# Fitting a minibinder to a flavin reductase domain protein

The site on this FMN-binding flavin reductase domain protein from Thermoprotei poses a mixed chemical problem. Aromatic and aliphatic side chains lie among serines, charged groups and exposed backbone, so a binder has to cover greasy surface while supplying partners for the polar groups it buries.

Target sequence: MYVEVDPGDYHVLHPRPVYLVVSRSRGGRLNVMSASWVSPISDEPFLIAVSIWRGSLTHEYVSETGEFTVNVLGEEHLETAFKAGSVSGREVDKWGLLGLKPYPSRHVSVPGVEGALGILECVVENRVPVGESTLFIAGVKAVRVNRDLYGRYGWNLGKARILMHAGGRAFTVSGRLLLAGRS

Starting binder, a helical design of 63 residues: GNEERLERYQELFKELEKLAEEYAKKNGLDPDKVMESVINFGKYEITLDDYEEAIEKLKKLLQ

The predicted pose of the binder on its target:
Amino acid sequence: MYVEVDPGDYHVLHPRPVYLVVSRSRGGRLNVMSASWVSPISDEPFLIAVSIWRGSLTHEYVSETGEFTVNVLGEEHLETAFKAGSVSGREVDKWGLLGLKPYPSRHVSVPGVEGALGILECVVENRVPVGESTLFIAGVKAVRVNRDLYGRYGWNLGKARILMHAGGRAFTVSGRLLLAGRS
Amino acid sequence: GNEERLERYQELFKELEKLAEEYAKKNGLDPDKVMESVINFGKYEITLDDYEEAIEKLKKLLQ
């Protein structure tokens, strides 16, 4: 038996993986923001979409420079992910606050986050206004993964606990591997 | 400074959490749902003013 919920309750499409998005101003300042509305949208070329609220500092920086990194997180990053999304980079230096260390990029000026499970270097190719946000469509110029956590079929879910946002301050991690077509 | 602003964020978050728990107990609600009704963590961008506004909303509901 179903129950109706508010049609605006987007949490029905959660849990979703949550990432750190790193961006850089034209003047060289870095910001970091948690983001769970990130999706691959093409595999050839590899394109992603990221929905970013127009009021955020990340929106300002990505609009200004057209570059960002997407940093894949594990269970160990729970507090970092919550804190990054619970304050504004307009008011605090999040890199210092979170103790983040940059990992150098090869194709963009924006660093990744050292210790992330994976790092995607991204360049904006298009942007579409959607409600109070902008959907940034970006080409992925490099992908790096922790070699001990990544295998033939993607993340090794026996070792990698991919951090996911459920809602509010509630998070979860990826579950056990399930293989379809077994008898 | 940065540290003073961090301390202010922590204070406001604790106050918001306390008020949400009080309202939730009084009304048989989930305190996390109460928090979400006055502040939107889903935007991943929360200012000191956002926390203060959320606190004022809960104080008004509790009077």
């Amino acid at each position: 038996m179903y129950v109706e919920v508010d049609p605006g309750d987007y949490h029905v499409l959660h849990p979703r993986p949550v990432y750190l998005v790193v961006s850089r101003s034209r003047g060289g300042r870095l910001n970091v923001m948690s983001a769970s509305w990130v999706s691959p949208i093409s595999d050839e070329p590899f394109l992603i979409a990221v929905s970013i609220w127009r009021g955020s500092l990340t929106h300002e920086y990505v609009s200004e420079t057209g570059e960002f990194t997407v940093n894949v997180l594990g269970e160990e990053h729970l507090e970092t992910a919550f804190k990054a999304g619970s304050v504004s980079g307009r008011e605090v230096d999040k890199w210092g606050l979170l103790g983040l260390k940059p990992y150098p990029s090869r194709h963009v000026s924006v660093p990744g986050v050292e210790g992330a499970l994976g790092i995607l270097e991204c360049v904006v190719e298009n942007r579409v206004p959607v409600g109070e946000s902008t959907l940034f469509i970006a080409g992925v110029k490099a992908v790096r993964v922790n070699r001990d956590l990544y295998g033939r079929y993607g993340w090794n879910l026996g070792k990698a606990r991919i951090l996911m946002h459920a809602g509010g301050r509630a998070f979860t991690v990826s579950g056990r591997l399930l293989l379809a077509g077994r008898s | 400074g940065n540290e003073e602003r961090l301390e202010r964020y922590q204070e406001l978050f604790k106050e918001l959490e306390k008020l949400a728990e009080e309202y939730a107990k009084k009304n048989g609600l989930d305190p996390d749902k109460v928090m979400e009704s006055v502040i939107n963590f889903g935007k991943y961008e929360i200012t000191l003013d956002d926390y203060e506004e959320a606190i004022e909303k809960l104080k008004k509901l509790l009077q």

Every structure and outcome here is computed: a prediction, not an assay, decides each comparison. Each mutant carries one replacement in the binder and is compared with the baseline, the best design up to that point.

## Glu45Gly

Problem: Would the Glu45Gly mutant outcompete the baseline for the target?

Solution: No, it is predicted to lose by a wide margin. In the binder's loop, Glu45 lies against target Trp53, Ser56 and Ser88 and hydrogen bonds to Ser88. With glycine, no reliable binding arrangement emerges. Removing the side chain probably both sacrifices these contacts and loosens the loop.

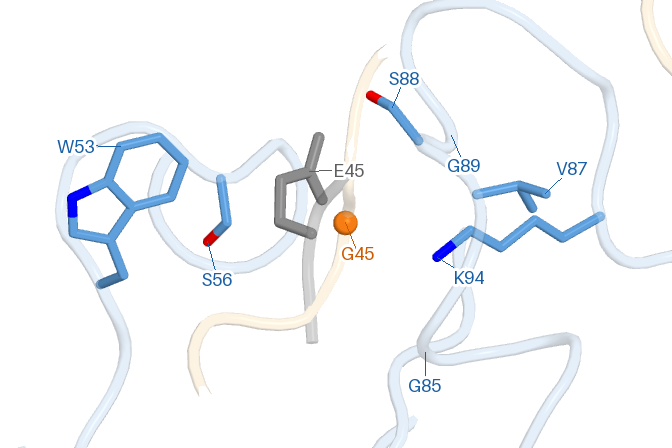
Glu45Gly near target Trp53, Ser56 and Ser88, with the old side chain in gray, the new residue in orange and target residues in blue. These views use one predicted model apiece and draw its polar contacts as dashes; the text goes by what most predictions agree on, which may be fewer bonds.

## Tyr44Leu

Problem: Which way does binding move for Tyr44Leu?

Solution: Sharply downward, in the prediction. The binder's loop residue Tyr44 nestles against target Ser34, Ala35, Ser36, Gly85 and His165, hydrogen bonding to Ser36 and His165. The mutant cannot be placed with confidence. Leucine is hydrophobic but lacks the flat ring and hydroxyl that seem to suit this partly polar pocket.

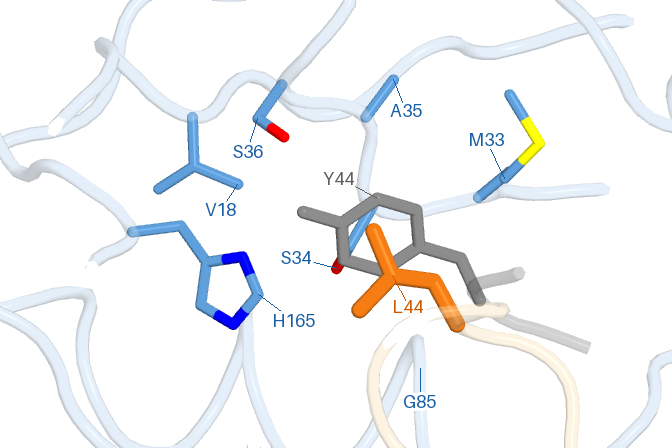
Tyr44Leu among target Ser34, Ala35, Ser36, Gly85 and His165.

## Glu3Gln

Problem: What would you expect from Glu3Gln?

Solution: Expect roughly unchanged binding. Neither glutamate nor glutamine at this position in the binder's first helix keeps a lasting contact with the target, so the charge seems to matter little.

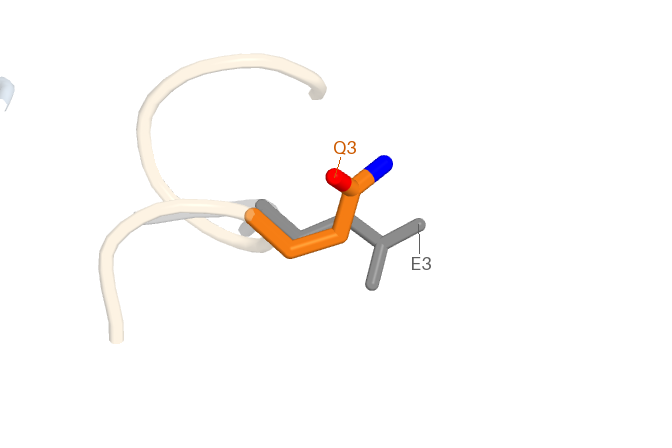
Glu3Gln, with no target residue close enough to draw.

## Gly42Thr

Problem: Would Gly42Thr beat the baseline?

Solution: Plausibly not; they look evenly matched in the prediction. Gly42, in the binder's loop, only grazes target Tyr10. Threonine hydrogen bonds to Tyr10 and rests against both it and Trp37, yet these added contacts bring no clear advantage.

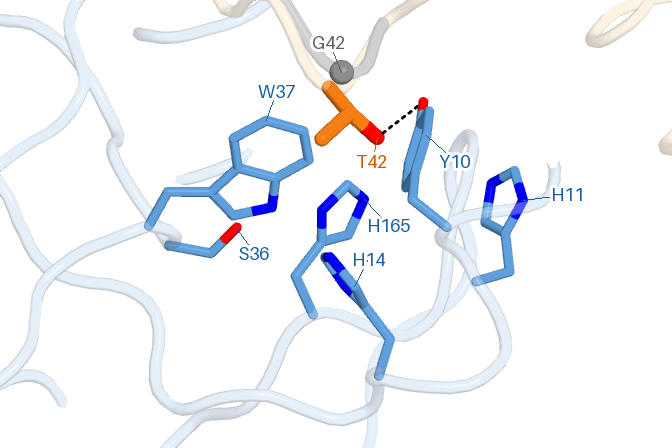
Gly42Thr near target Tyr10, His14 and Trp37.

## Lys43Arg

Problem: In which direction does Lys43Arg shift binding?

Solution: Upward: predicted binding improves. The binder's loop residue Lys43 leans on target Trp53. Arginine keeps that contact and adds a salt bridge to target Glu132. Its longer reach and flat, charged tip probably let it serve the aromatic ring and the acid together. Arg43 joins the baseline.

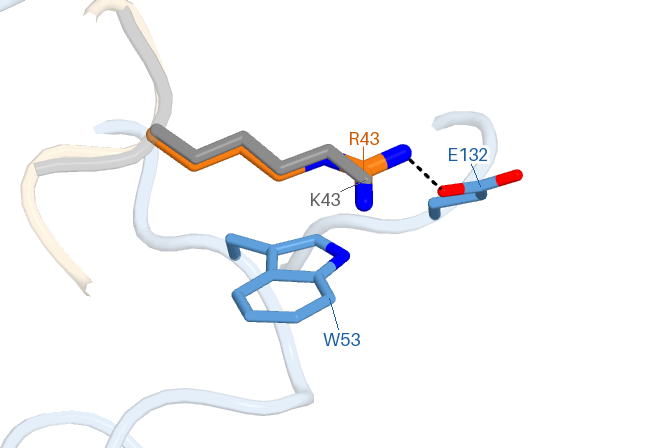
Lys43Arg beside target Trp53 and Glu132.

## Glu17Ser

Problem: What should happen with Glu17Ser?

Solution: Expect about the same binding. Glu17, in the binder's first helix, forms a salt bridge with target Arg169. Serine loses touch with the target, while binder Phe41 gains a contact with target Ser86. The bridge may be dispensable because binder Asp32 also pairs with Arg169. The baseline keeps Glu17.

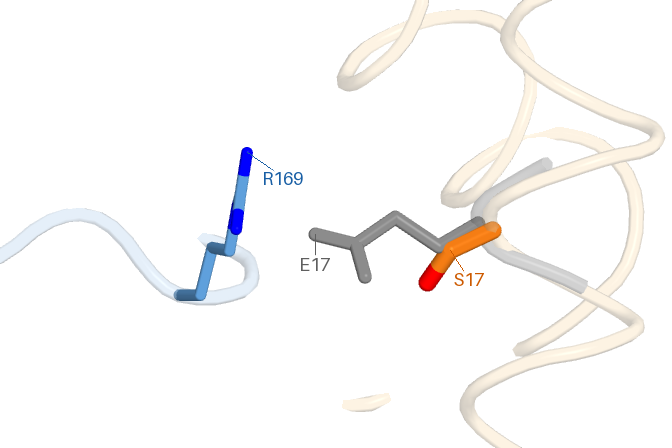
Glu17Ser near target Arg169.

## Glu45Ala

Problem: Would Glu45Ala outcompete the baseline?

Solution: No, it is predicted to lose. Alanine still touches target Trp53 and Ser56 but gives up glutamate's contact and hydrogen bond with Ser88. New interactions elsewhere, from binder Glu36 to target His11 and Gly167 and from binder Asn40 to target Tyr10, do not compensate. The milder loss than with glycine suggests that even a methyl group helps, while reaching Ser88 helps more.

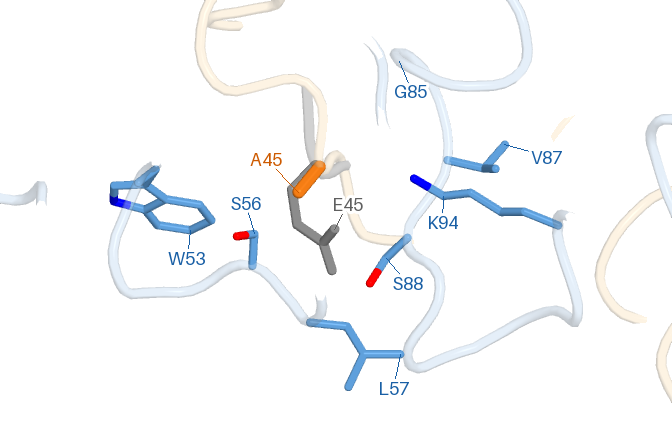
Glu45Ala near target Trp53, Ser56 and Ser88.

## Arg43Glu

Problem: Which way does Arg43Glu move binding?

Solution: Downward: predicted binding deteriorates. Arginine's contacts with target Trp53 and Glu132 disappear, and the loop is rearranged. Glu43 moves in against target Ser34, Ala35, Ser36 and His165, taking up hydrogen bonds like those Tyr44 makes in the baseline. Binder Tyr44 loses target Met33 and Ser34, and binder Arg5 loses its hydrogen bond to the target's Glu91 backbone. The loop finds new backbone bonds to target Gly85 and Leu57, but repulsion from Glu132 may have forced it into a poorer fit.

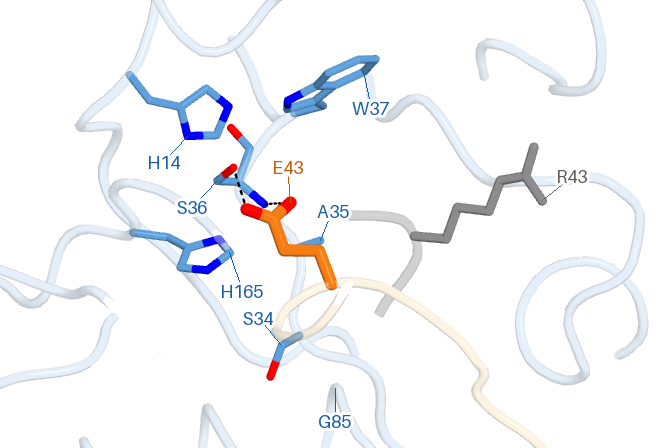
Arg43Glu near target Ser34, Ser36 and His165, with the old binder laid onto the new pose.

## Tyr9Trp

Problem: What would you expect if Tyr9Trp were applied?

Solution: Expect much weaker binding. From the binder's first helix, Tyr9 sits against target Val87, Glu91 and Val92 and hydrogen bonds to Glu91 and the Ser88 backbone. Tryptophan yields no trustworthy model of the complex. Its larger ring may not fit, and it has no hydroxyl to reproduce those bonds.

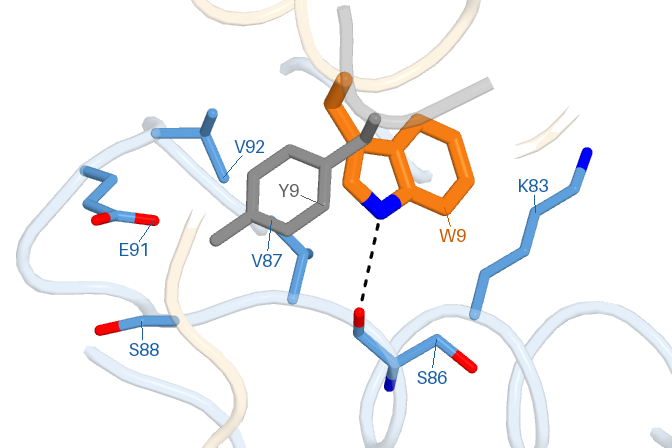
Tyr9Trp near target Val87, Ser88, Glu91 and Val92.

## Asn2Gln

Problem: Would Asn2Gln beat the baseline?

Solution: Yes, the prediction says it would. At the start of the binder's first helix, both amides touch target Val92 and Asp93 and hydrogen bond to the Asp93 backbone. Elsewhere, binder Asp32 gains packing with target Arg169, and binder Glu36 loses its hydrogen bond to the target's Gly168 backbone. The contacts offer no clear reason for the gain. Gln2 is carried forward.

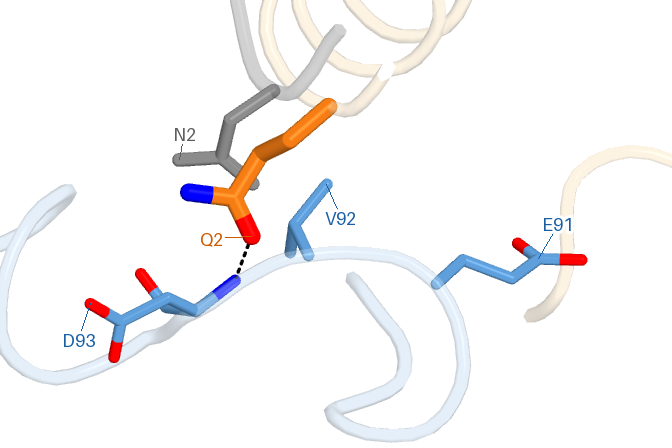
Asn2Gln beside target Glu91, Val92 and Asp93.

## Lys33His

Problem: In which direction does Lys33His shift binding?

Solution: Downward, as modelled. Neither residue at this position in the binder's second helix holds on to the target. Binder Glu36 even regains its bond to target Gly168, and binder Phe41 picks up target Ser86, so contacts do not explain the loss. Histidine may support the helix less well than lysine.

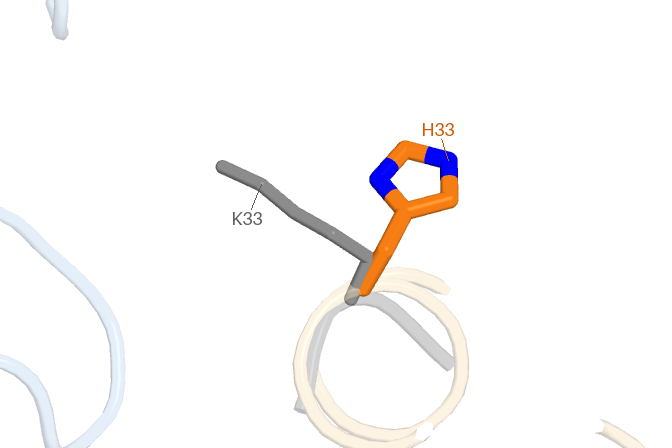
Lys33His, with no target residue within drawing range.

## Tyr44Ile

Problem: What should happen with Tyr44Ile?

Solution: Expect far weaker binding. In this baseline, Tyr44 fills its pocket as before and also touches target Met33. Isoleucine, like leucine, leaves the binder's placement uncertain. A branched hydrocarbon cannot hydrogen bond to target Ser36 or His165, and probably matches the pocket's shape poorly too.

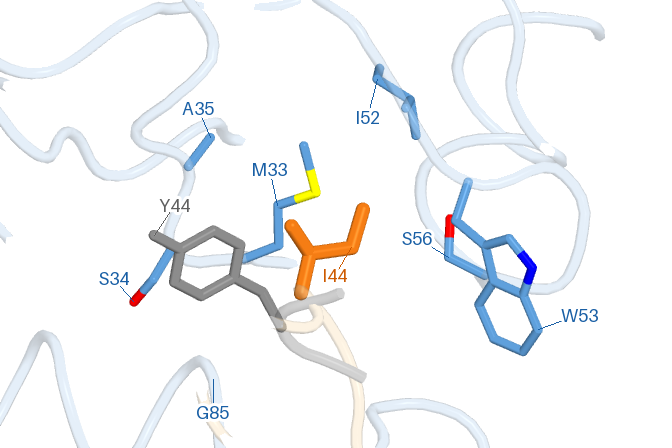
Tyr44Ile near target Met33, Ser34, Ala35 and Gly85.

## Tyr9Asp

Problem: Would Tyr9Asp outcompete the baseline?

Solution: No, it is predicted to fall far behind. Aspartate keeps a contact with target Val87 but loses Val92 and tyrosine's hydrogen bonds. It also brings a negative charge close to target Glu91, likely turning an attraction into a repulsion. Binder Glu36 recovers its bond to target Gly168, to little apparent benefit.

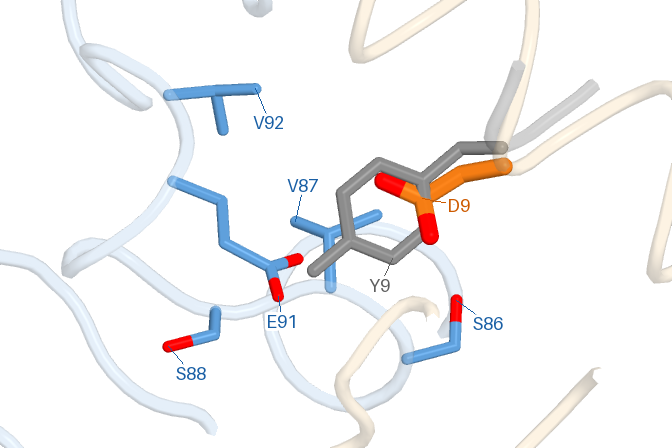
Tyr9Asp near target Val87, Glu91 and Val92.

## Tyr44Arg

Problem: Which way does binding move for Tyr44Arg?

Solution: Steeply downward, in the prediction. Arg44 abandons tyrosine's pocket and lies against target Trp53. Binder Arg43 in turn loses Trp53 and its salt bridge to Glu132, shifting to target Tyr10. Gains by binder Glu36 and Phe41 do not offset this. Arginine can donate hydrogen bonds, but its charge and shape seem ill suited to the pocket.

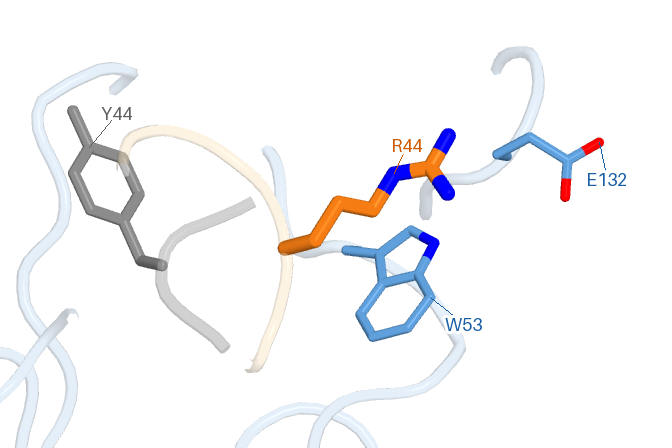
Tyr44Arg near target Trp53 and Glu132, with the old binder laid onto the new pose.

## Tyr9Ser

Problem: What would you expect from Tyr9Ser?

Solution: Expect weaker binding. Serine only brushes target Ser86 and Val87, and binder Asp32 loses its packing with target Arg169. The hydroxyl survives, but apparently on too short a side chain to make tyrosine's hydrogen bonds. The penalty is smaller than for tryptophan or aspartate, perhaps because serine adds neither bulk nor charge.

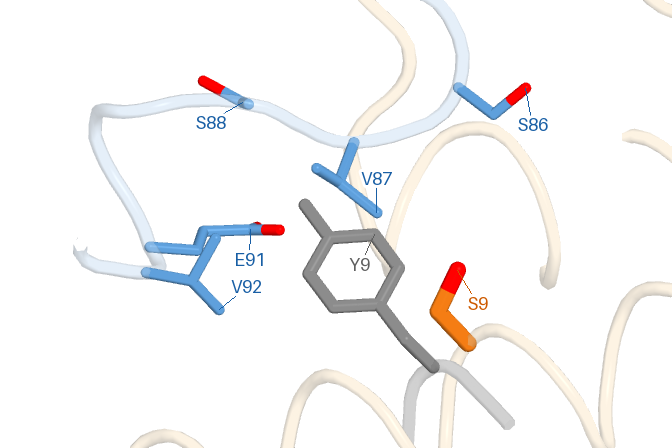
Tyr9Ser near target Ser86, Val87 and Glu91.

## Phe41Leu

Problem: Would Phe41Leu beat the baseline?

Solution: No, it is predicted to lose. The binder's loop residue Phe41 spans target Phe82 and Gly168, whereas leucine reaches only Gly168. Binder Glu36 again bonds to the Gly168 backbone, but losing the contact between aromatic rings probably matters more.

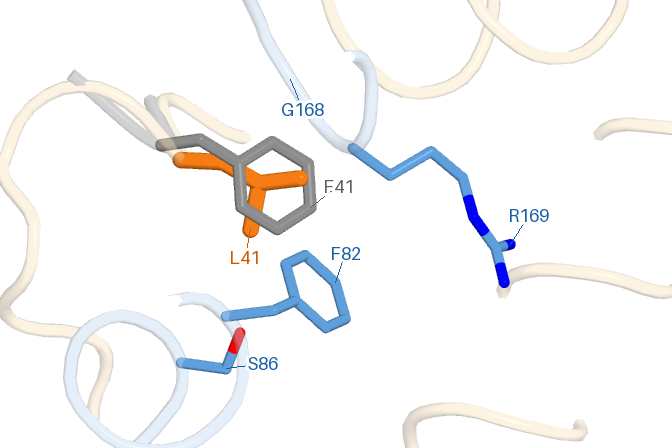
Phe41Leu near target Phe82 and Gly168.

## Gly42Met

Problem: In which direction does Gly42Met shift binding?

Solution: Upward: predicted binding improves. Where glycine hardly meets target Tyr10, methionine settles against Tyr10, His14 and Trp37. Binder Glu36 also gains a hydrogen bond to target His11, while binder Asp32 loses packing with target Arg169. Threonine did not reach His14 and gave no gain, so a long, flexible side chain may fit these rings better. Met42 is kept.

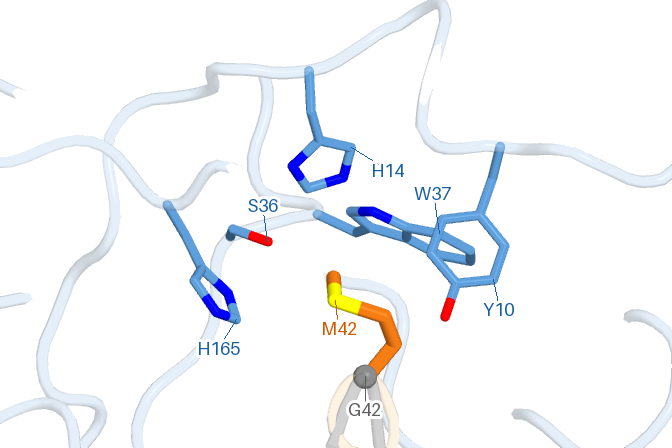
Gly42Met among target Tyr10, His14 and Trp37.

## The resulting design

The best design combines Asn2Gln, Gly42Met and Lys43Arg. It is predicted to bind far better than the starting binder, and its interface is modelled with confidence.

Final sequence: GQEERLERYQELFKELEKLAEEYAKKNGLDPDKVMESVINFMRYEITLDDYEEAIEKLKKLLQ

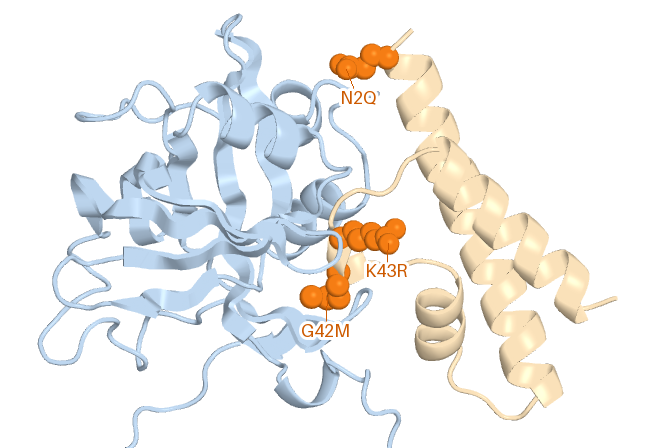
The whole final complex, with the target in pale blue, the binder in pale orange and the side chains that differ from the start as orange spheres.

## What this target wants from a binder

The predictions favor tyrosine at binder positions 9 and 44, where a ring and a hydroxyl supply packing and hydrogen bonds together. Tyr9 engages the target's loop from Val87 to Val92, and Tyr44 occupies the pocket by Ser36 and His165.

In the rest of the binder's loop, they favor an aromatic ring at 41 for target Phe82, a long hydrophobic side chain at 42 for Tyr10, His14 and Trp37, arginine at 43 for Trp53 and Glu132, and glutamate at 45 for Ser88. They also prefer glutamine to asparagine at 2 and lysine to histidine at 33, for unclear reasons. Binder Arg5, Leu6, Phe13, Ile46, Leu48 and Tyr51 add contacts but remain untested, while positions 3 and 17 tolerate the replacements tried.

The predictions argue against trimming side chains at 9, 41 or 45, enlarging the ring at 9, putting aliphatic or positively charged residues at 44, and placing acids at 9 or 43, near target Glu91 and Glu132.